# Side-chain replacements in a nanobody against a bacterial PqqD family protein

The nanobody covers a surface of this bacterial PqqD family protein where β-strands meet neighbouring helices. CDR3 runs along one strand, hydrogen-bonding to its backbone, and reaches onto the helices, while CDR2 lies against an acidic patch.

Target sequence: MSTPNEAPSLETAYRPRAELQSTVMEGEAVIVDLKSNLYFTLNATGTLVWETLERGAPLREAVARLQEHFEVTEAQARADVESLAKELLSSGLIHPRAD

Starting nanobody: EVQLVESGGGLVEAGGSLRLSCVASGLTFDRYDMAWFRQVPGQEREFVSHISKSGYITYYADSVKGRFTISRDNAKNAMYLQMNELKPDDTAVYYCAASRSRLIRISDENAYDFWGQGTQVTVSS

A model of the two together, with the target as the first chain:
Amino acid sequence: MSTPNEAPSLETAYRPRAELQSTVMEGEAVIVDLKSNLYFTLNATGTLVWETLERGAPLREAVARLQEHFEVTEAQARADVESLAKELLSSGLIHPRAD
Amino acid sequence: EVQLVESGGGLVEAGGSLRLSCVASGLTFDRYDMAWFRQVPGQEREFVSHISKSGYITYYADSVKGRFTISRDNAKNAMYLQMNELKPDDTAVYYCAASRSRLIRISDENAYDFWGQGTQVTVSS
Repeated sequence: MSTPNEAPSLETAYRPRAELQSTVMEGEAVIVDLKSNLYFTLNATGTLVWETLERGAPLREAVARLQEHFEVTEAQARADVESLAKELLSSGLIHPRAD
Repeated sequence: EVQLVESGGGLVEAGGSLRLSCVASGLTFDRYDMAWFRQVPGQEREFVSHISKSGYITYYADSVKGRFTISRDNAKNAMYLQMNELKPDDTAVYYCAASRSRLIRISDENAYDFWGQGTQVTVSS
């Protein structure tokens, strides 16, 4: 369980909130929050991270996936995944899994 | 310097059509989601429509759905709004807006970093 001020753990699995629906078209995701009727879009790297989380995989797998598809160092991919997870958490789109 | 310049506004009778254009400079256009907002003086800015970087994802406010069509031409650094079946309630200043954020709350004006100067659309009854 992470605290509000700590970077998300790469070993933690996060999951989208149950009230969300999402679809991906041409590498871009749109997320609909059915509870609030709000819409969000993700760019290509954000979509890859989102798809990883939808499978229930830990954030470290998202780091590996970014390096497979983009020219990025591990350090940069790690920073990108951590900062995006923070944005998704603060926007109420994901939460940590208990297990 | 980033600039977004709208054009195509004007006076039109109810039931008529207008096509707005937004031409961008000073940015890598295909890296930006684009949107149209509109504002009546003394009121909050209202979301109209959004188009993703690739153009494949579009979204419309309920008040314009079915009458307005957003599009973009990345080769020309341009975004467009085709406005059909215009109503007096569509009278407003129309602004184009751009965001390169990786996560965008589509209808939130604070999600957009760059804005044009606006173009007036006036629909007479």

All structures and binding effects described here are computed and await experimental confirmation. Residues are numbered sequentially along each chain, without an antibody numbering scheme. Each variant is made from and compared with the template, the best design so far, which changes only when a variant outperforms it.

## Serine 52 to tyrosine

Binder Ser52, in CDR2, hydrogen-bonds to target Glu28. With tyrosine here, the modelled interaction gets much weaker. Tyr52 still bonds to Glu28, and binder Lys53 gains a salt bridge to it, but binder Ser54 and Ile57 lose their contacts with that glutamate. The large ring probably displaces the loop.

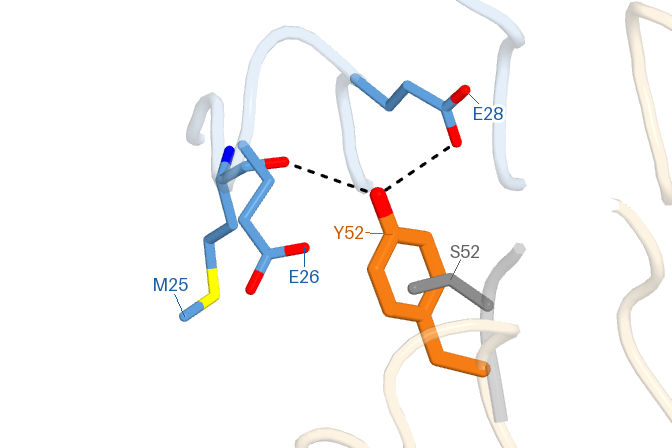
Serine 52 to tyrosine, with the old side chain in gray, the new one in orange and target Met25, Glu26 and Glu28 in blue. Here and below, any dashes link polar atoms that lie close in one sampled model; a bond that most other predictions lack is treated as absent in the text.

## Arginine 102 to tyrosine

In CDR3, Arg102 forms a salt bridge with target Glu87, hydrogen-bonds to Ser83 and the backbones of Asn43 and Asp80, and rests against Asn43, Ser83 and Leu84. Tyrosine is predicted to be deleterious. It keeps the Asn43 backbone bond, bonds to Asp80 and reaches Thr45, which apparently does not make up for losing Ser83 and Glu87.

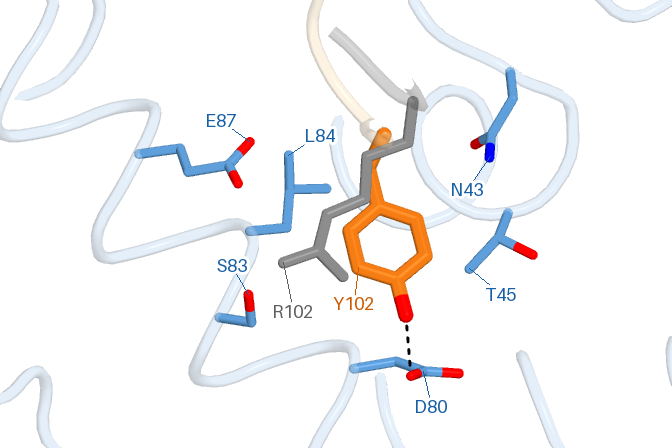
Arginine 102 to tyrosine, with target Asn43, Thr45, Asp80, Ser83, Leu84 and Glu87.

## Lysine 53 to serine

Lys53 of CDR2 meets target Glu28 through a backbone hydrogen bond. The serine variant outperforms the template in silico and takes its place. Ser53 also hydrogen-bonds to Glu28, and its short hydroxyl side chain may suit the carboxylate better than a long, flexible lysine does, despite the lost positive charge.

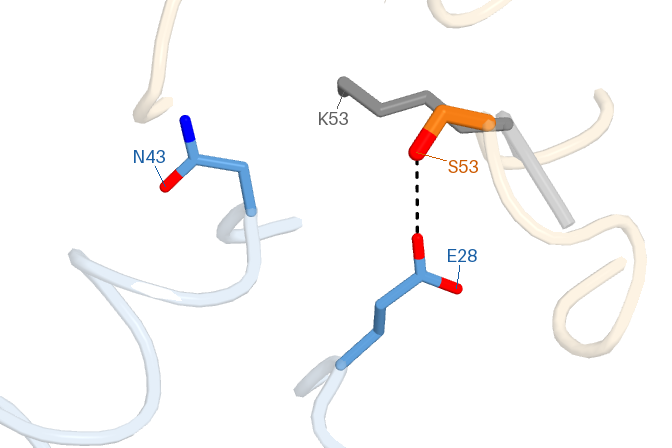
Lysine 53 to serine, with target Glu28 and Asn43.

## Isoleucine 104 to leucine

The backbone of CDR3 Ile104 pairs with that of target Thr41. Leucine is predicted to be neutral and is not adopted. The hydrogen bond persists, and the position appears to tolerate a differently branched aliphatic side chain.

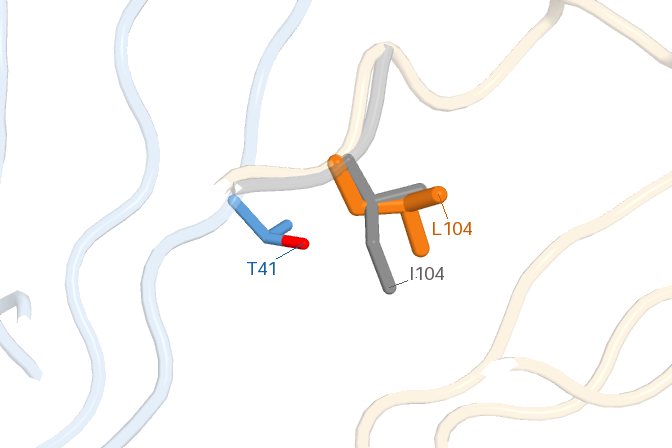
Isoleucine 104 to leucine, beside target Thr41.

## Isoleucine 106 to valine

Further along CDR3, Ile106 makes a backbone hydrogen bond with target Tyr39 and lies against Tyr39, Phe40 and Thr41. Shortening it to valine leaves predicted affinity about the same, so isoleucine stays. Valine makes the same contacts, suggesting that the extra carbon contributes little.

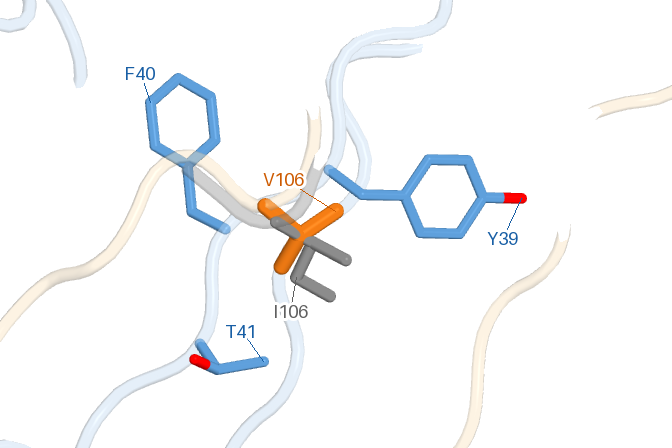
Isoleucine 106 to valine, with target Tyr39, Phe40 and Thr41.

## Serine 52 to methionine

Methionine replaces the binder serine that hydrogen-bonds to target Glu28. This variant underperforms in silico. Met52 touches target Glu28, Val30 and Thr41, but the hydrogen bond disappears, and binder Ile57 and Ile106 lose contact with target Glu28 and Phe40, respectively. Like tyrosine, methionine may be too large for the space.

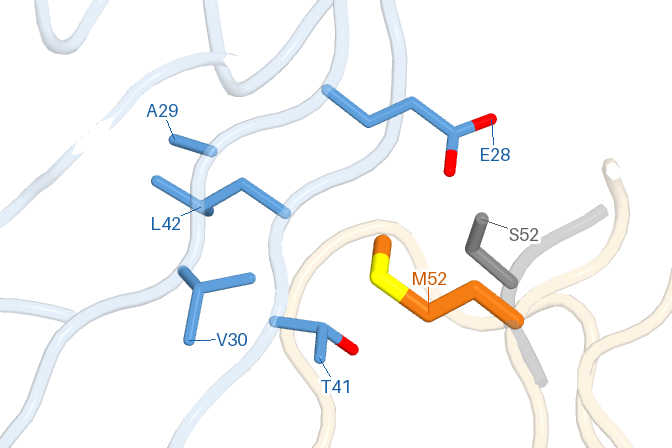
Serine 52 to methionine, with target Glu28, Val30 and Thr41.

## Arginine 102 to isoleucine

Binder Arg102, which engages target Asn43, Asp80, Ser83, Leu84 and Glu87, becomes isoleucine. Predicted affinity increases, and the replacement is carried forward. Ile102 retains the Asn43 backbone bond and sits against Asn43, Asp80 and Leu84. A compact nonpolar fit seems to outweigh the lost salt bridge and hydrogen bonds, which the bulkier tyrosine fails to do.

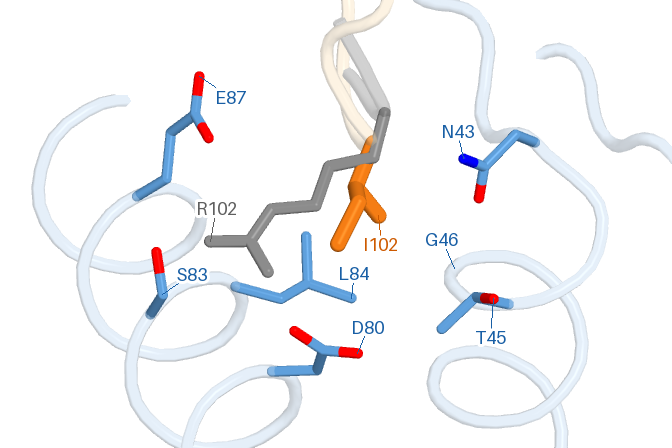
Arginine 102 to isoleucine, with target Asn43, Asp80, Ser83, Leu84 and Glu87.

## Isoleucine 102 to leucine

Binder Ile102, lodged against target Asn43, Asp80 and Leu84, is exchanged for its isomer. The modelled interaction gets weaker. Leucine keeps the backbone bond, but its packing shifts from Asn43 to Thr45, a residue that tyrosine also reaches. Shape therefore seems to matter as well as hydrophobicity, with branching near the backbone fitting better.

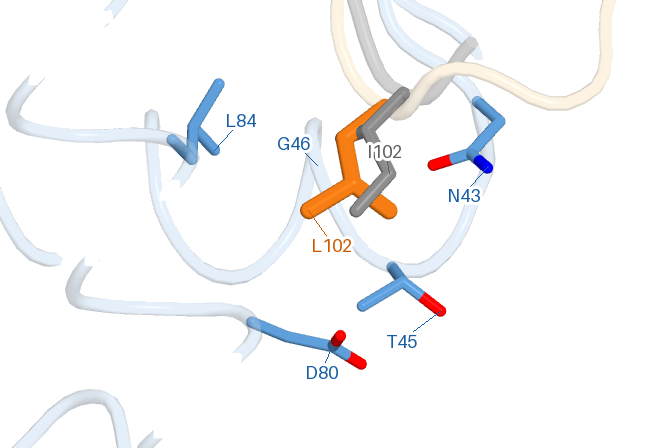
Isoleucine 102 to leucine, with target Asn43, Thr45, Asp80 and Leu84.

## Isoleucine 106 to valine, alongside Ile102

Binder Ile106 still contacts target Tyr39, Phe40 and Thr41 when valine is tried in the updated template. The replacement is again predicted to be neutral and is set aside. All of these contacts survive, which probably explains the tolerance.

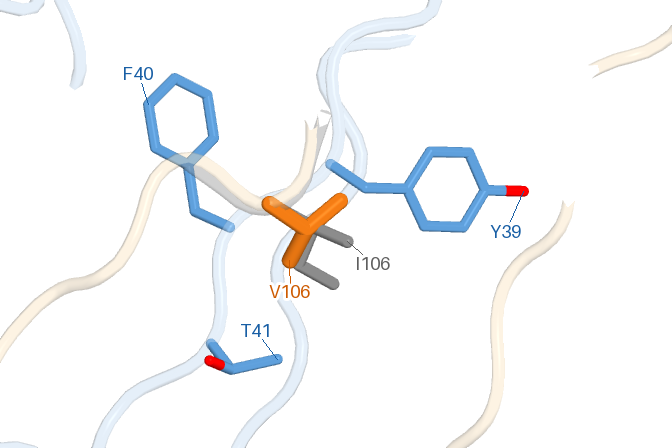
Isoleucine 106 to valine, beside target Tyr39, Phe40 and Thr41.

## Tyrosine 56 to phenylalanine

Tyr56 of CDR2 leans on target Glu26, and phenylalanine removes only its hydroxyl. The variant performs on a par with the template in silico, so tyrosine remains. Phe56 touches Glu26 as well, implying that the ring supplies the contact.

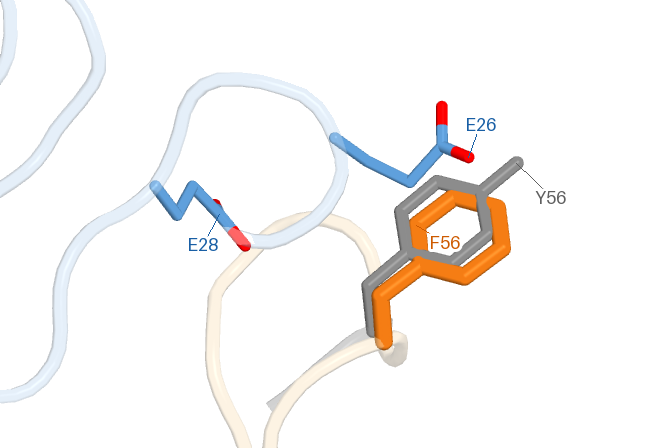
Tyrosine 56 to phenylalanine, with target Glu26 and Glu28.

## Isoleucine 104 to asparagine

Binder Ile104, whose backbone bonds to target Thr41, gives way to a polar residue of similar size. Predicted affinity decreases sharply. The backbone bond is intact, so the contacts do not explain the loss. One possibility is that a nonpolar side chain helps hold CDR3 in shape.

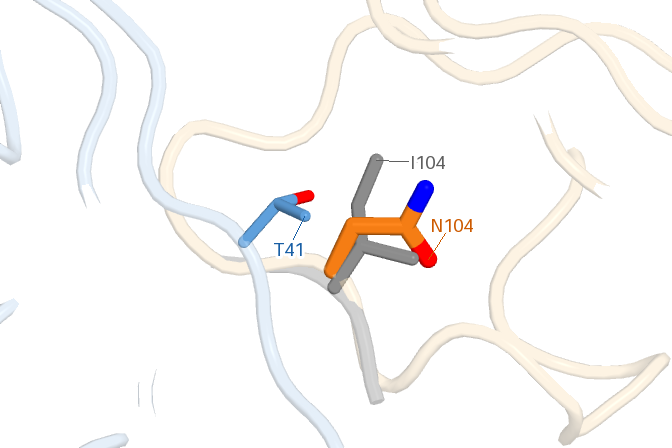
Isoleucine 104 to asparagine, beside target Thr41.

## Aspartate 33 to tyrosine

Asp33 of CDR1 hydrogen-bonds to target Thr41 and lies near the like charge of Glu28. Replacement by tyrosine is predicted to be deleterious. Tyr33 rests on Thr41 and Asn43 and bonds to the Asn43 backbone, while binder Ile104 gains packing against Thr41. The lost hydrogen bond to Thr41 may matter more than these additions and the relief of charge repulsion.

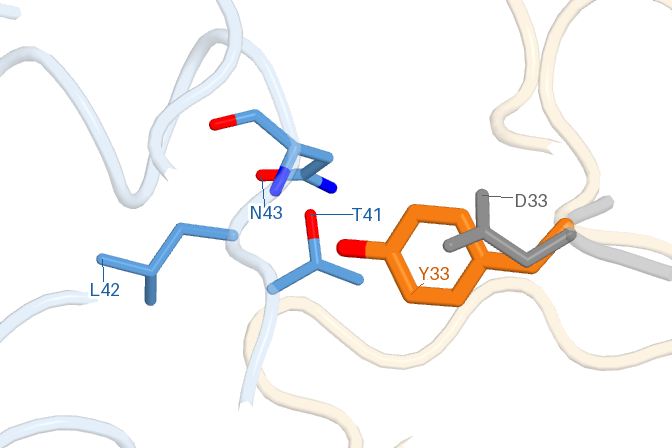
Aspartate 33 to tyrosine, with target Thr41, Leu42 and Asn43.

## Tyrosine 59 to threonine

In CDR2, Tyr59 lies against target Tyr39. With threonine, the modelled interaction gets stronger, and this variant becomes the template. Thr59 only grazes Tyr39, so direct contacts do not account for the gain. Removing a bulky ring may ease crowding.

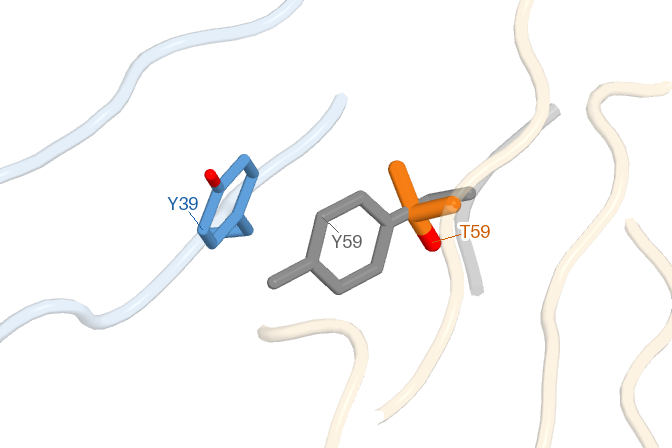
Tyrosine 59 to threonine, beside target Tyr39.

## Histidine 50 to serine

His50 of CDR2 rests on target Thr41. The serine variant underperforms the template in silico. Ser50 makes no lasting contact with the target, probably because it is too short to reach.

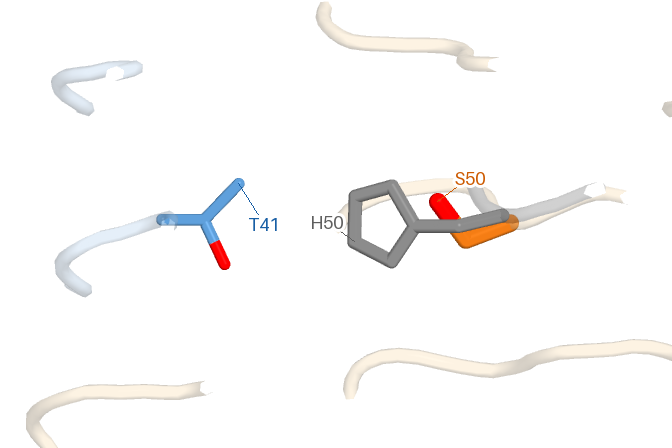
Histidine 50 to serine, beside target Thr41.

## Tyrosine 56 to phenylalanine and isoleucine 104 to valine

This variant changes both binder Tyr56, which touches target Glu26, and binder Ile104, which pairs with the backbone of target Thr41. Predicted affinity is essentially unchanged, and neither replacement is kept. Phe56 and Val104 preserve these contacts, consistent with a ring sufficing at 56 and an aliphatic side chain at 104.

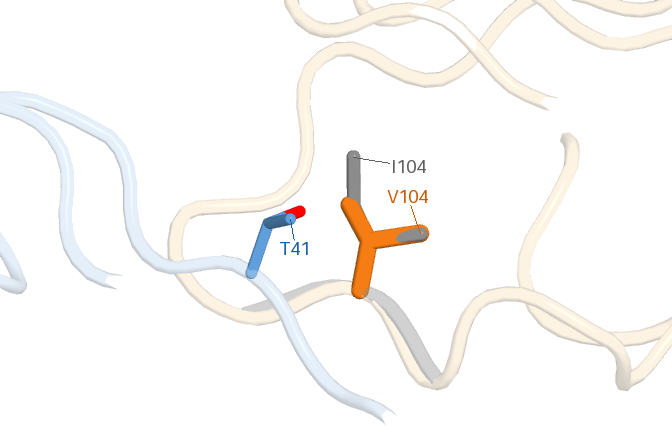
Isoleucine 104 to valine, beside target Thr41.

## Serine 52 to valine and isoleucine 106 to valine

Valines replace binder Ser52, hydrogen-bonded to target Glu28, and binder Ile106, in contact with target Tyr39, Phe40 and Thr41. The pair is predicted to be beneficial, and both enter the template.

Val52 trades the hydrogen bond for packing against Glu28 and Thr41. Val106 keeps only its backbone bond and packing with Tyr39, against which binder Thr59 now also settles. Valine may fill the space at 52 without the crowding inferred for methionine and tyrosine. The earlier neutral results for Val106 point toward position 52, but Val52 is never tested alone, so the gain belongs to the pair.

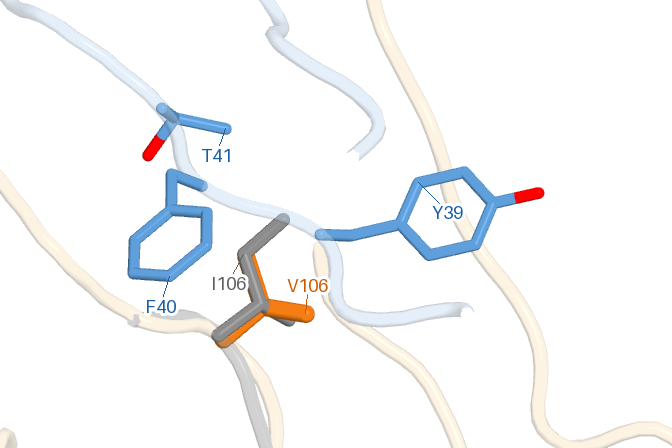
Isoleucine 106 to valine, with target Tyr39, Phe40 and Thr41.

## Histidine 50 to phenylalanine

Binder His50, in contact with target Thr41, is replaced by a larger, nonpolar ring. The modelled interaction gets far weaker. Phe50 still touches Thr41, but binder Asp33 loses its hydrogen bond to that residue, and binder Val52 parts from both Glu28 and Thr41. The ring probably disturbs a closely fitted cluster around the threonine.

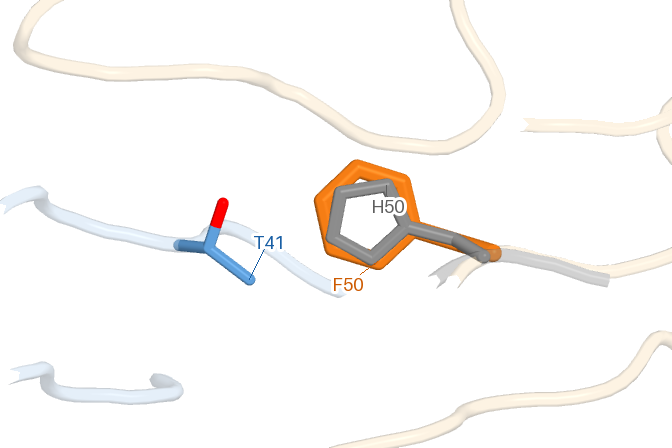
Histidine 50 to phenylalanine, beside target Thr41.

## The final design and what the predictions favor

The best design carries serine 52 to valine, lysine 53 to serine, tyrosine 59 to threonine, arginine 102 to isoleucine and isoleucine 106 to valine. It far outperforms the starting nanobody in silico, and its interface is predicted with confidence.

Final nanobody: EVQLVESGGGLVEAGGSLRLSCVASGLTFDRYDMAWFRQVPGQEREFVSHIVSSGYITTYADSVKGRFTISRDNAKNAMYLQMNELKPDDTAVYYCAASRSILIRVSDENAYDFWGQGTQVTVSS

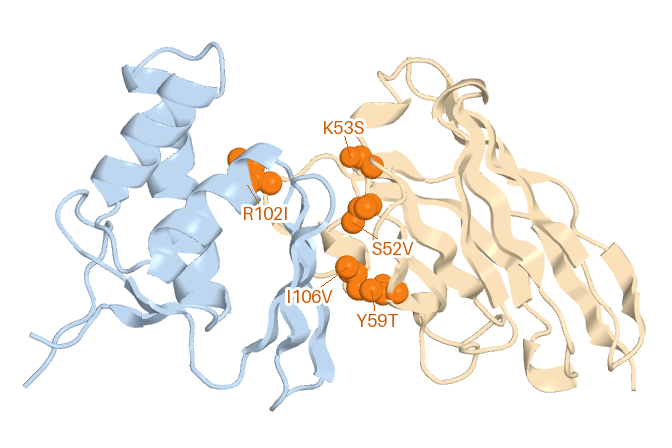
The final complex, with the target in pale blue, the binder in pale orange and side chains that differ from the start as orange spheres.

The predictions favor a CDR3 whose backbone at 102, 104 and 106 pairs with target Asn43, Thr41 and Tyr39, with aliphatic side chains at each position. Isoleucine is preferred at 102, whereas 104 also accepts leucine or valine, and 106 takes isoleucine or valine. Binder Leu103 nestles among target Phe40, Leu42, Leu88 and Leu93 and looks like a hydrophobic anchor, although no variant tests it.

Around target Glu28 and Thr41, the predictions favor compact, closely fitted binder residues: hydrogen-bonding serines at 53 and 54, a small side chain at 52 (valine, in combination with Val106), and the original Asp33 and His50. Threonine is preferred to tyrosine at 59, and either tyrosine or phenylalanine serves at 56.

The replacements to avoid are tyrosine or methionine at 52, tyrosine at 33, serine or phenylalanine at 50, tyrosine or leucine at 102, and asparagine at 104. On this surface, a side chain that fits without disturbing its neighbours is expected to do more than one that simply adds contacts.